# Mutating a nanobody against a BD-FAE-like protein

A leucine on one of the target's helices sits at the heart of this binding site, with side chains from the starting nanobody gathered around it. The target is a BD-FAE-like domain-containing protein from Bacilli, and the sequence used may be just one domain of it. All structures and outcomes here are computed predictions, and none has been checked in the lab.

Target sequence: MKHSIAGSYHRIAYGEQEDQFGDLRVPEGIGPFPVAIVIHGGFWREKLKLDQMDQFSEALTAQGIATWNIEYRRVGQEGGGWPGTFLDTSQATDFLQTIKESYPIDLNRVVTIGHSAGGHLALWLAGRHRLPQTSILRKNDRPLGLKGAISLAGVCDLKLMYEVHQLRELVSGKNENPTRDLIGGSPSDFQSRYTEGSPIALLPIGIPMTLIHGSLDINVPVGITEEFEKAAKVAGDDITVHLISSSEHFKIVNPETTEWHAVLNETLKLLN

Starting nanobody (VHH): EVQLVESGGGLVQAGGSLRLSCVASGIDFSGSIMAWYRQPPGNERDWVATIQRFFKIDADSVKGRFTVSRDNAKNTLYLQMNSLEPEDTATYYCWDYKNNIWGQGTLVTVSS

Backbone model:
Amino acid sequence: MKHSIAGSYHRIAYGEQEDQFGDLRVPEGIGPFPVAIVIHGGFWREKLKLDQMDQFSEALTAQGIATWNIEYRRVGQEGGGWPGTFLDTSQATDFLQTIKESYPIDLNRVVTIGHSAGGHLALWLAGRHRLPQTSILRKNDRPLGLKGAISLAGVCDLKLMYEVHQLRELVSGKNENPTRDLIGGSPSDFQSRYTEGSPIALLPIGIPMTLIHGSLDINVPVGITEEFEKAAKVAGDDITVHLISSSEHFKIVNPETTEWHAVLNETLKLLN
Amino acid sequence: EVQLVESGGGLVQAGGSLRLSCVASGIDFSGSIMAWYRQPPGNERDWVATIQRFFKIDADSVKGRFTVSRDNAKNTLYLQMNSLEPEDTATYYCWDYKNNIWGQGTLVTVSS
């Protein structure tokens, strides 16, 4: 006889570093629950934290989806950037195998969902099995399989995003390129880091992917998602793209917007 | 040899439209950073818009009225100018960032 459980909230460390933790939200109801790994943005920099996705995570949890809202080391922190930012998201993802020992989650129904820089990482996690055997990003001997990945205005091509940031530097006169800072240099100096870190270079990923992007986005140009869709289709991947003509960078993570319905619907669809 | 040739300038009444073209030769156009600048009579050259691939940045003074674009098959940079005002009167130049090369300019005169 299964018992309904009350909803709960837990902050759990997945590693020894200060920012190697996540917030597990377990729904009220009868488990085991599907899981969404929630990954915040902020151009991989230390300024923004996982709390940017608190309302988003709560809204998904209210729909019967356990949420694993993760923090990770970011540029500006010791060990953040290359490779720590990538390694931390992998470690956080695979830590669900330990979390299952104590919480009623279903590891056969796990998706990643990320916003902006987190959308980059959500797709990257789905594609990490495509990494070369020699890659320093291949640290886990038992990587968790994902049922799908959702990118919300995500950076799915680091080389192209480096060019976007380079153009912004040129026009503004500021020396500010978040993609350069994540990787530790330019694409010409770090070709393998850019290919190993870019979801577009890991195609075919072989896991269903959904990309949702507002056409008015001035933070991450929608053209990045459009180029990814073309490449993914040529590679034979299962991809769904929603381009929202009236939306910008942030509405897609706000549960109080009409954009939320597309996000929830696609999440439930991938989890089935 | 790198060459940039602007065309499409002329006399237009306020509220009107013009489309400027800049044909480039001798450069790898498809990934190039290209820009439009303008020089009003008796004034310094002012930045108008910059484009690389599909991403572009416009000066505030022309935002919503001017659209920079490119056709890589024709090695051509465009500036669509709508809702023209007398203050838009200037010689318009295209510019290639990599080689730091300017075109000869094309004169746009907006009458009130």

Numbering runs sequentially along each chain, without an antibody scheme, and every residue below numbered 160 or higher belongs to the target. The central leucine is Leu167. Its mostly helical surroundings include the hydrophobic Leu160, Val164, Leu170 and Val171 and the charged Glu163 and Arg168, with Pro221, Gly223 and Ile224 nearby. The nanobody meets this surface mainly through CDR2, helped by Ile33 in CDR1, Trp47 in the framework and Tyr97 in CDR3. Each mutant is built from and compared with the parent, meaning the best design so far.

1. The first mutant combines p.Asp28Thr and p.Gln52Lys. Asp28, in CDR1, has no lasting contact with the target, while Gln52, in CDR2, rests against the target's Leu167. Relative to the parent, the pair is likely beneficial for binding. Thr28 stays out of the interface, but Lys52 keeps the Leu167 contact and adds a salt bridge to Glu163. Lysine can lay its hydrocarbon stem along a leucine while offering a positive tip to a carboxylate. That is a plausible source of the gain, although neither mutation is tested alone. Both carry forward.

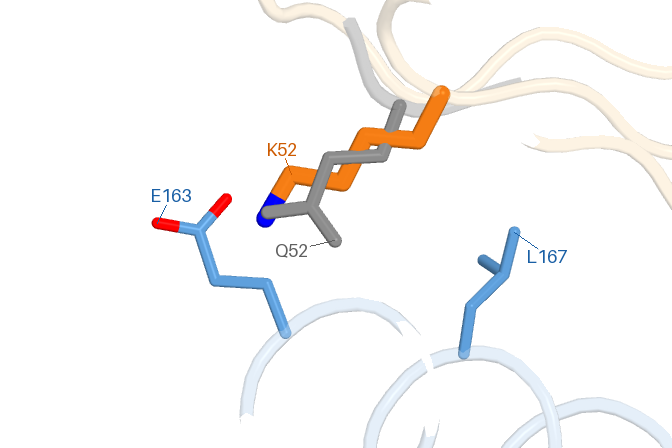
Close-up of p.Gln52Lys with the target's Glu163 and Leu167; in close-ups, the old side chain is gray, the new one orange and target residues blue. Throughout, dashed lines are the polar contacts of just the one model drawn; a bond that most other predictions lack is treated as absent in the text.

2. Next come p.Phe54Ser and p.Tyr97Leu. In the parent, Phe54 lies against the target's Leu160, Pro221, Gly223, Ile224 and Glu227, and Tyr97 leans on Leu170. In predicted binding, the parent has a large advantage and stays. The mutant has no reliable placement on the target, so its contacts cannot be read. Serine is probably too small and polar to cover the patch under Phe54, but the loss of the Tyr97 ring may also matter.

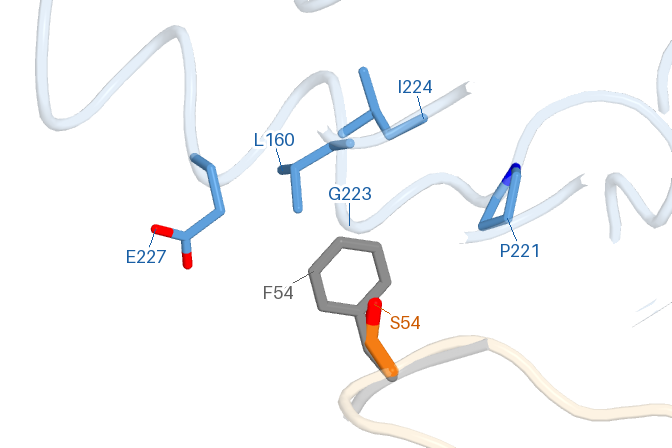
Close-up of p.Phe54Ser, laid onto the parent's pose, with the target's Leu160, Pro221, Gly223, Ile224 and Glu227.

3. This mutant carries p.Lys52Leu and p.Ile57Tyr. Lys52 pairs with the target's Glu163 and touches Leu167, while Ile57 sits on Leu167, Arg168 and Val171. The mutant is predicted to bind far more loosely than the parent and is set aside. No convincing complex emerges. Leucine cannot form the salt bridge, and tyrosine brings a hydroxyl to a largely nonpolar spot; either change could be responsible.

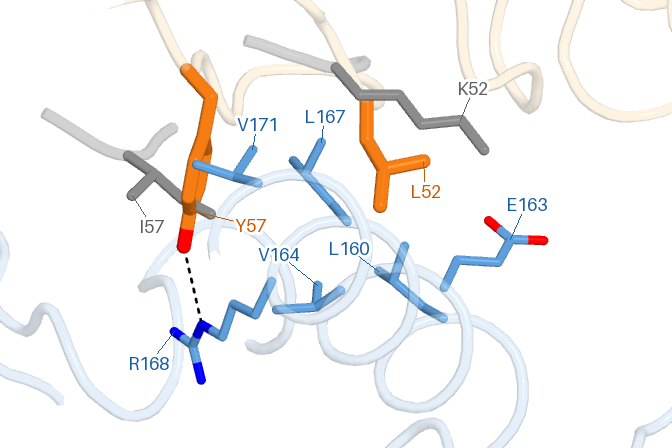
Close-up of p.Lys52Leu and p.Ile57Tyr with the target's Leu160, Glu163, Val164, Leu167, Arg168 and Val171.

4. A single mutation, p.Phe55Arg, replaces the CDR2 ring that nestles among the target's Glu163, Val164, Leu167 and Pro221. It severely compromises predicted affinity, and the parent is kept. The nanobody's position becomes uncertain. A nearby glutamate might seem to invite arginine, but the other neighbors are hydrophobic, and a flexible, charged side chain probably fills that space poorly.

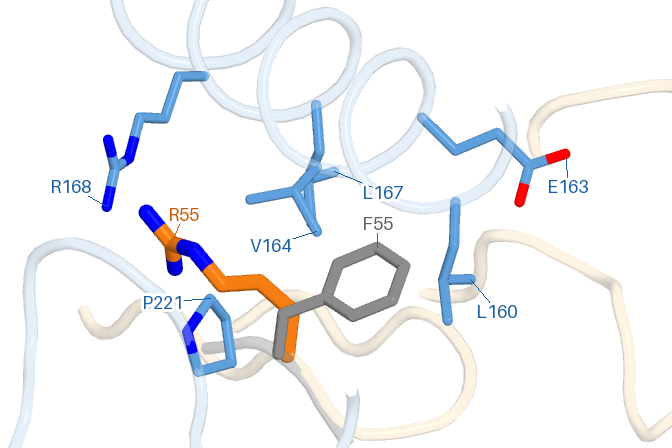
Close-up of p.Phe55Arg with the target's Leu160, Glu163, Val164, Leu167, Arg168 and Pro221.

5. Now p.Phe55Tyr is paired with p.Tyr97Arg, altering both the ring beside the target's Val164 and Pro221 and the ring on Leu170. Here the mutations lower predicted binding sharply, so neither is retained. There is no trustworthy bound structure to inspect. Each puts more polarity against hydrophobic residues, a hydroxyl at 55 and a full charge at 97, and their effects cannot be separated.

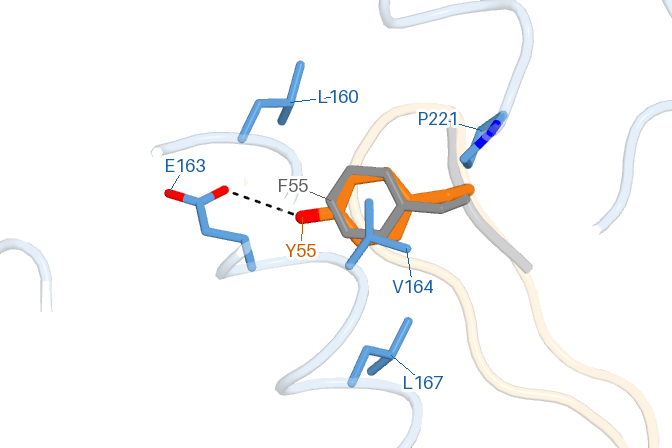
Close-up of p.Phe55Tyr with the target's Leu160, Glu163, Val164, Leu167 and Pro221.

6. With p.Lys52Arg, one positive residue replaces another at the position that engages the target's Glu163 and Leu167. The swap is likely about neutral for binding, and the parent keeps its lysine. Arg52 preserves both interactions, presses against Glu163 and adds a hydrogen bond to Gln166, while the binder's Phe54 loses touch with Glu227. Both long, basic side chains appear to suit this spot, and an extra hydrogen bond need not bring a net gain.

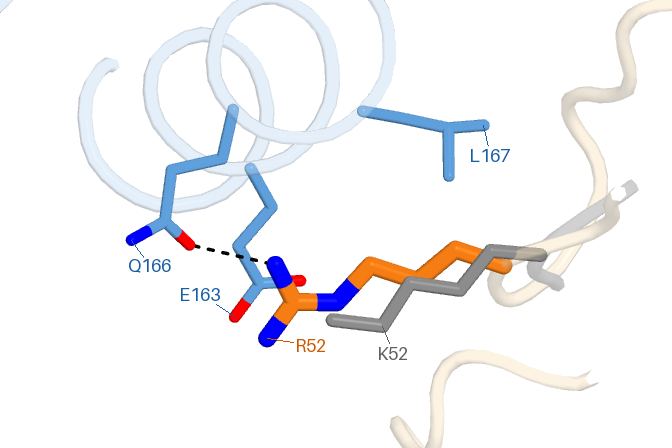
Close-up of p.Lys52Arg with the target's Glu163, Gln166 and Leu167.

7. The mutations here are p.Phe55Tyr and p.Ile57Pro. The original residues both touch the target's Leu167, with Phe55 extending toward Pro221 and Ile57 toward Val171. Mutant versus parent, the computed advantage goes to the parent by a wide margin. The mutant finds no well-defined way to dock. Proline restricts the backbone and removes an amide hydrogen, which could distort this end of CDR2, though the tyrosine may share the blame.

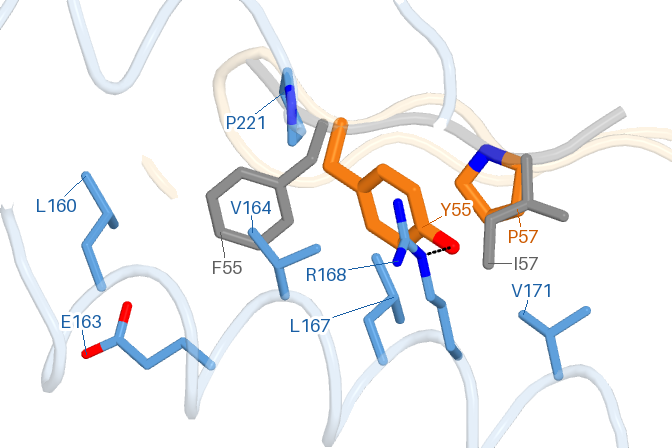
Close-up of p.Phe55Tyr and p.Ile57Pro with the target's Leu160, Glu163, Val164, Leu167, Arg168, Val171 and Pro221.

8. This time p.Phe55Tyr accompanies p.Thr50Ile. In the parent, Thr50 of CDR2 touches the target's Val171, and Phe55 occupies its place among Glu163, Val164, Leu167 and Pro221. The mutant is expected to bind more loosely, and the parent stands. Ile50 contacts Leu167 and Leu170 instead of Val171. Tyr55 gives up Glu163, keeps its other neighbors and hydrogen bonds to Arg168. Elsewhere on the binder, Lys52 now lies against Glu163 and Arg53 leaves Leu160. Tyrosine can evidently be accommodated in this setting, but the two larger side chains may nudge the loop into a poorer fit.

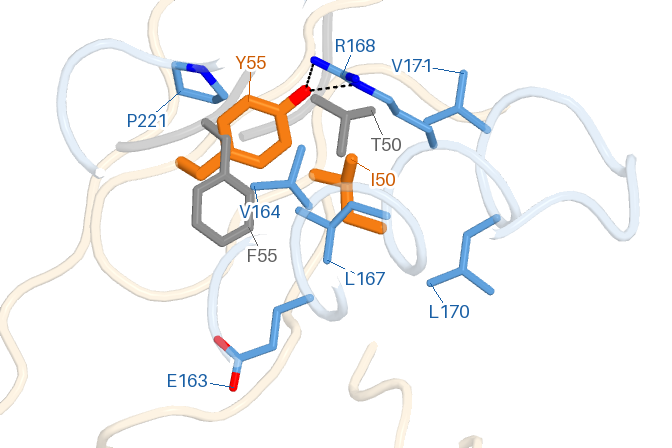
Close-up of p.Thr50Ile and p.Phe55Tyr with the target's Glu163, Val164, Leu167, Arg168, Leu170, Val171 and Pro221.

9. On its own, p.Ile57Phe puts a ring where isoleucine meets the target's Leu167, Arg168 and Val171. The mutation boosts predicted affinity, and this mutant becomes the parent. Phe57 has exactly the same neighbors, so the gain presumably comes from covering them better. A broad, nonpolar face can lie across leucine, valine and the stem of an arginine.

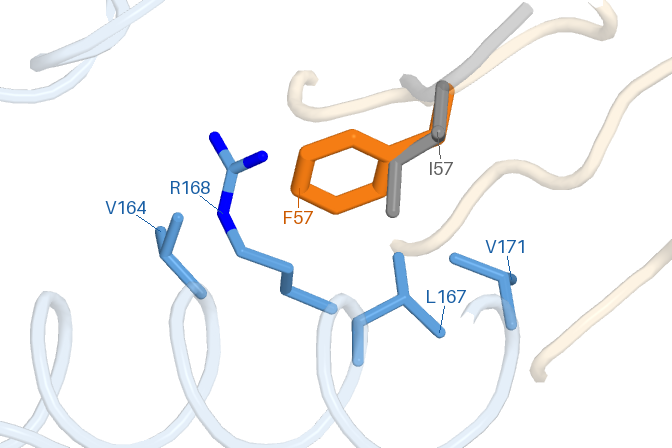
Close-up of p.Ile57Phe with the target's Val164, Leu167, Arg168 and Val171.

10. The mutation p.Lys56Ser changes a CDR2 residue that lies between Phe55 and Phe57 but makes no persistent contact with the target. Here it raises modelled binding and is carried forward. Ser56 does not engage the target either, so contacts leave the result unexplained. An indirect effect on the loop's shape or charge is possible.

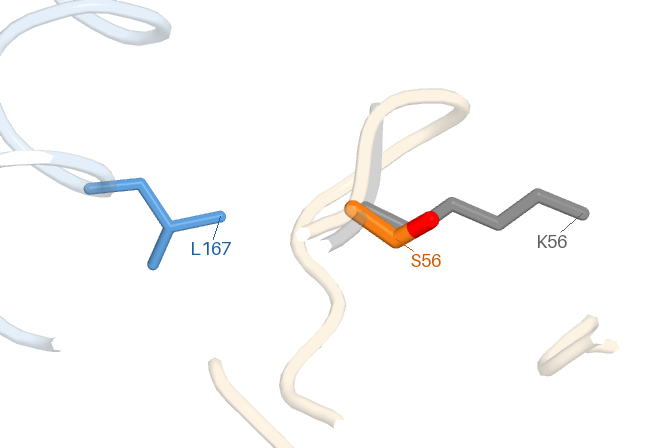
Close-up of p.Lys56Ser with the target's Leu167.

11. In the updated parent, p.Phe55Leu trades the ring against the target's Glu163, Val164, Leu167 and Pro221 for a branched hydrocarbon. This is likely to be very detrimental to binding, and Phe55 stays. The mutant cannot be placed on the target with any certainty. Since leucine is also hydrophobic, the result suggests that this position needs the size and flat shape of the ring as well.

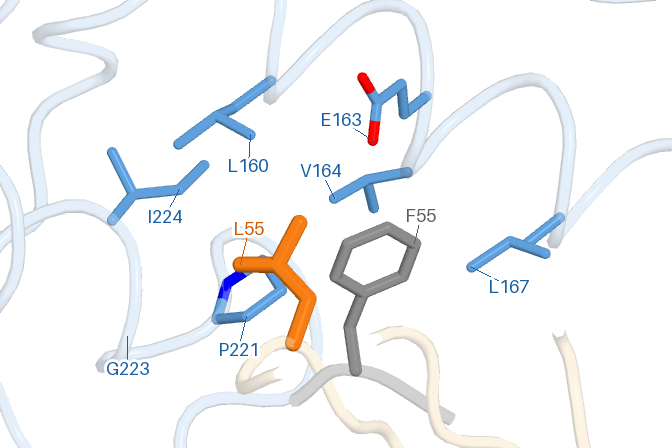
Close-up of p.Phe55Leu with the target's Leu160, Glu163, Val164, Leu167, Pro221, Gly223 and Ile224.

12. Combining p.Phe55Leu with p.Phe57Thr replaces both rings that flank the target's Leu167, the second of which also covers Arg168 and Val171. Against this mutant, the parent holds a large predicted advantage and remains in place. Again no dependable binding mode appears. Threonine would offer less nonpolar surface, but Leu55 alone already produces such a loss, so this says little about position 57.

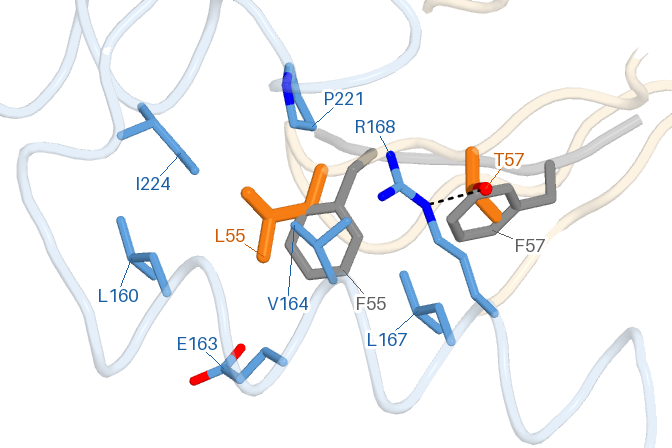
Close-up of p.Phe55Leu and p.Phe57Thr with the target's Leu160, Glu163, Val164, Leu167, Arg168, Pro221 and Ile224.

13. This mutant joins p.Arg53Asn to p.Phe55Lys. Arg53, in CDR2, touches the target's Leu160 and forms a salt bridge with Glu163, which Phe55 contacts along with Val164, Leu167 and Pro221. The mutant is predicted to bind much more loosely and is dropped. Its docking is too uncertain to interpret. Asparagine cannot keep the salt bridge, and lysine at 55 probably meets the same difficulty as arginine, so the importance of Arg53 itself remains open.

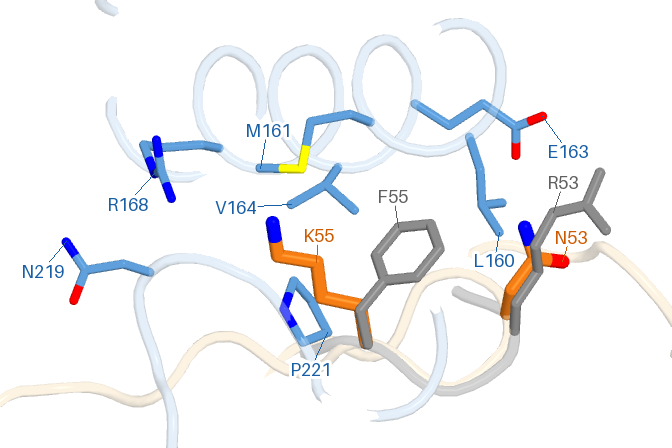
Close-up of p.Arg53Asn and p.Phe55Lys, laid onto the parent's pose, with the target's Leu160, Met161, Glu163, Val164, Arg168, Asn219 and Pro221.

14. With p.Lys52Thr, a short, branched residue replaces the lysine that runs past the target's Leu167 to Glu163. The mutation badly compromises computed affinity, leaving the parent unchanged. No credible complex results. Lost charge may be only part of the reason, because the starting design docks with an uncharged glutamine here. Threonine probably also lacks the reach to cover Leu167.

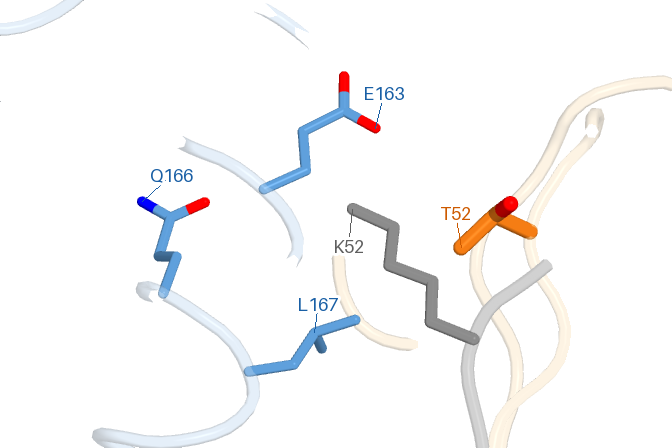
Close-up of p.Lys52Thr with the target's Glu163, Gln166 and Leu167.

The best design overall is mutant 10, carrying p.Asp28Thr, p.Gln52Lys, p.Lys56Ser and p.Ile57Phe. It is predicted to bind far better than the starting nanobody, and its interface is modelled with confidence.

Final nanobody: EVQLVESGGGLVQAGGSLRLSCVASGITFSGSIMAWYRQPPGNERDWVATIKRFFSFDADSVKGRFTVSRDNAKNTLYLQMNSLEPEDTATYYCWDYKNNIWGQGTLVTVSS

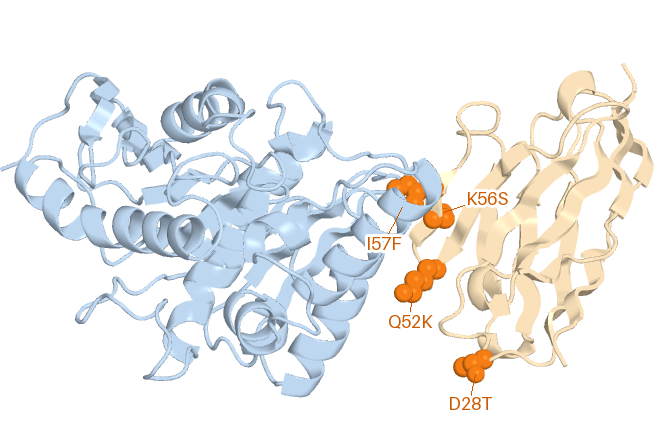
The whole final complex, with the target in pale blue, the nanobody in pale orange and the side chains that differ from the start as orange spheres.

For this target, the predictions favor a CDR2 that lays nonpolar rings around Leu167 and brings positive charge to Glu163. The clearest preference is for phenylalanine at binder position 55, against Val164, Leu167 and Pro221. Phenylalanine also outperforms isoleucine at 57, over Arg168 and Val171. Position 52 does best with a long, basic side chain, either lysine or arginine, and serine is preferred to lysine at 56 for reasons that remain unclear.

Phe54 on the Leu160 and Ile224 patch, Arg53 at Glu163, Thr50 on Leu167 and Val171, and Tyr97 on Leu170 are sensible to keep, although each is changed only alongside another residue. Ile33 and Trp47 also touch the hydrophobic helix face but are never varied. The predictions argue against a charged or smaller side chain at 55 and a short one at 52, and they give no support to tyrosine at 55 in any pairing tried.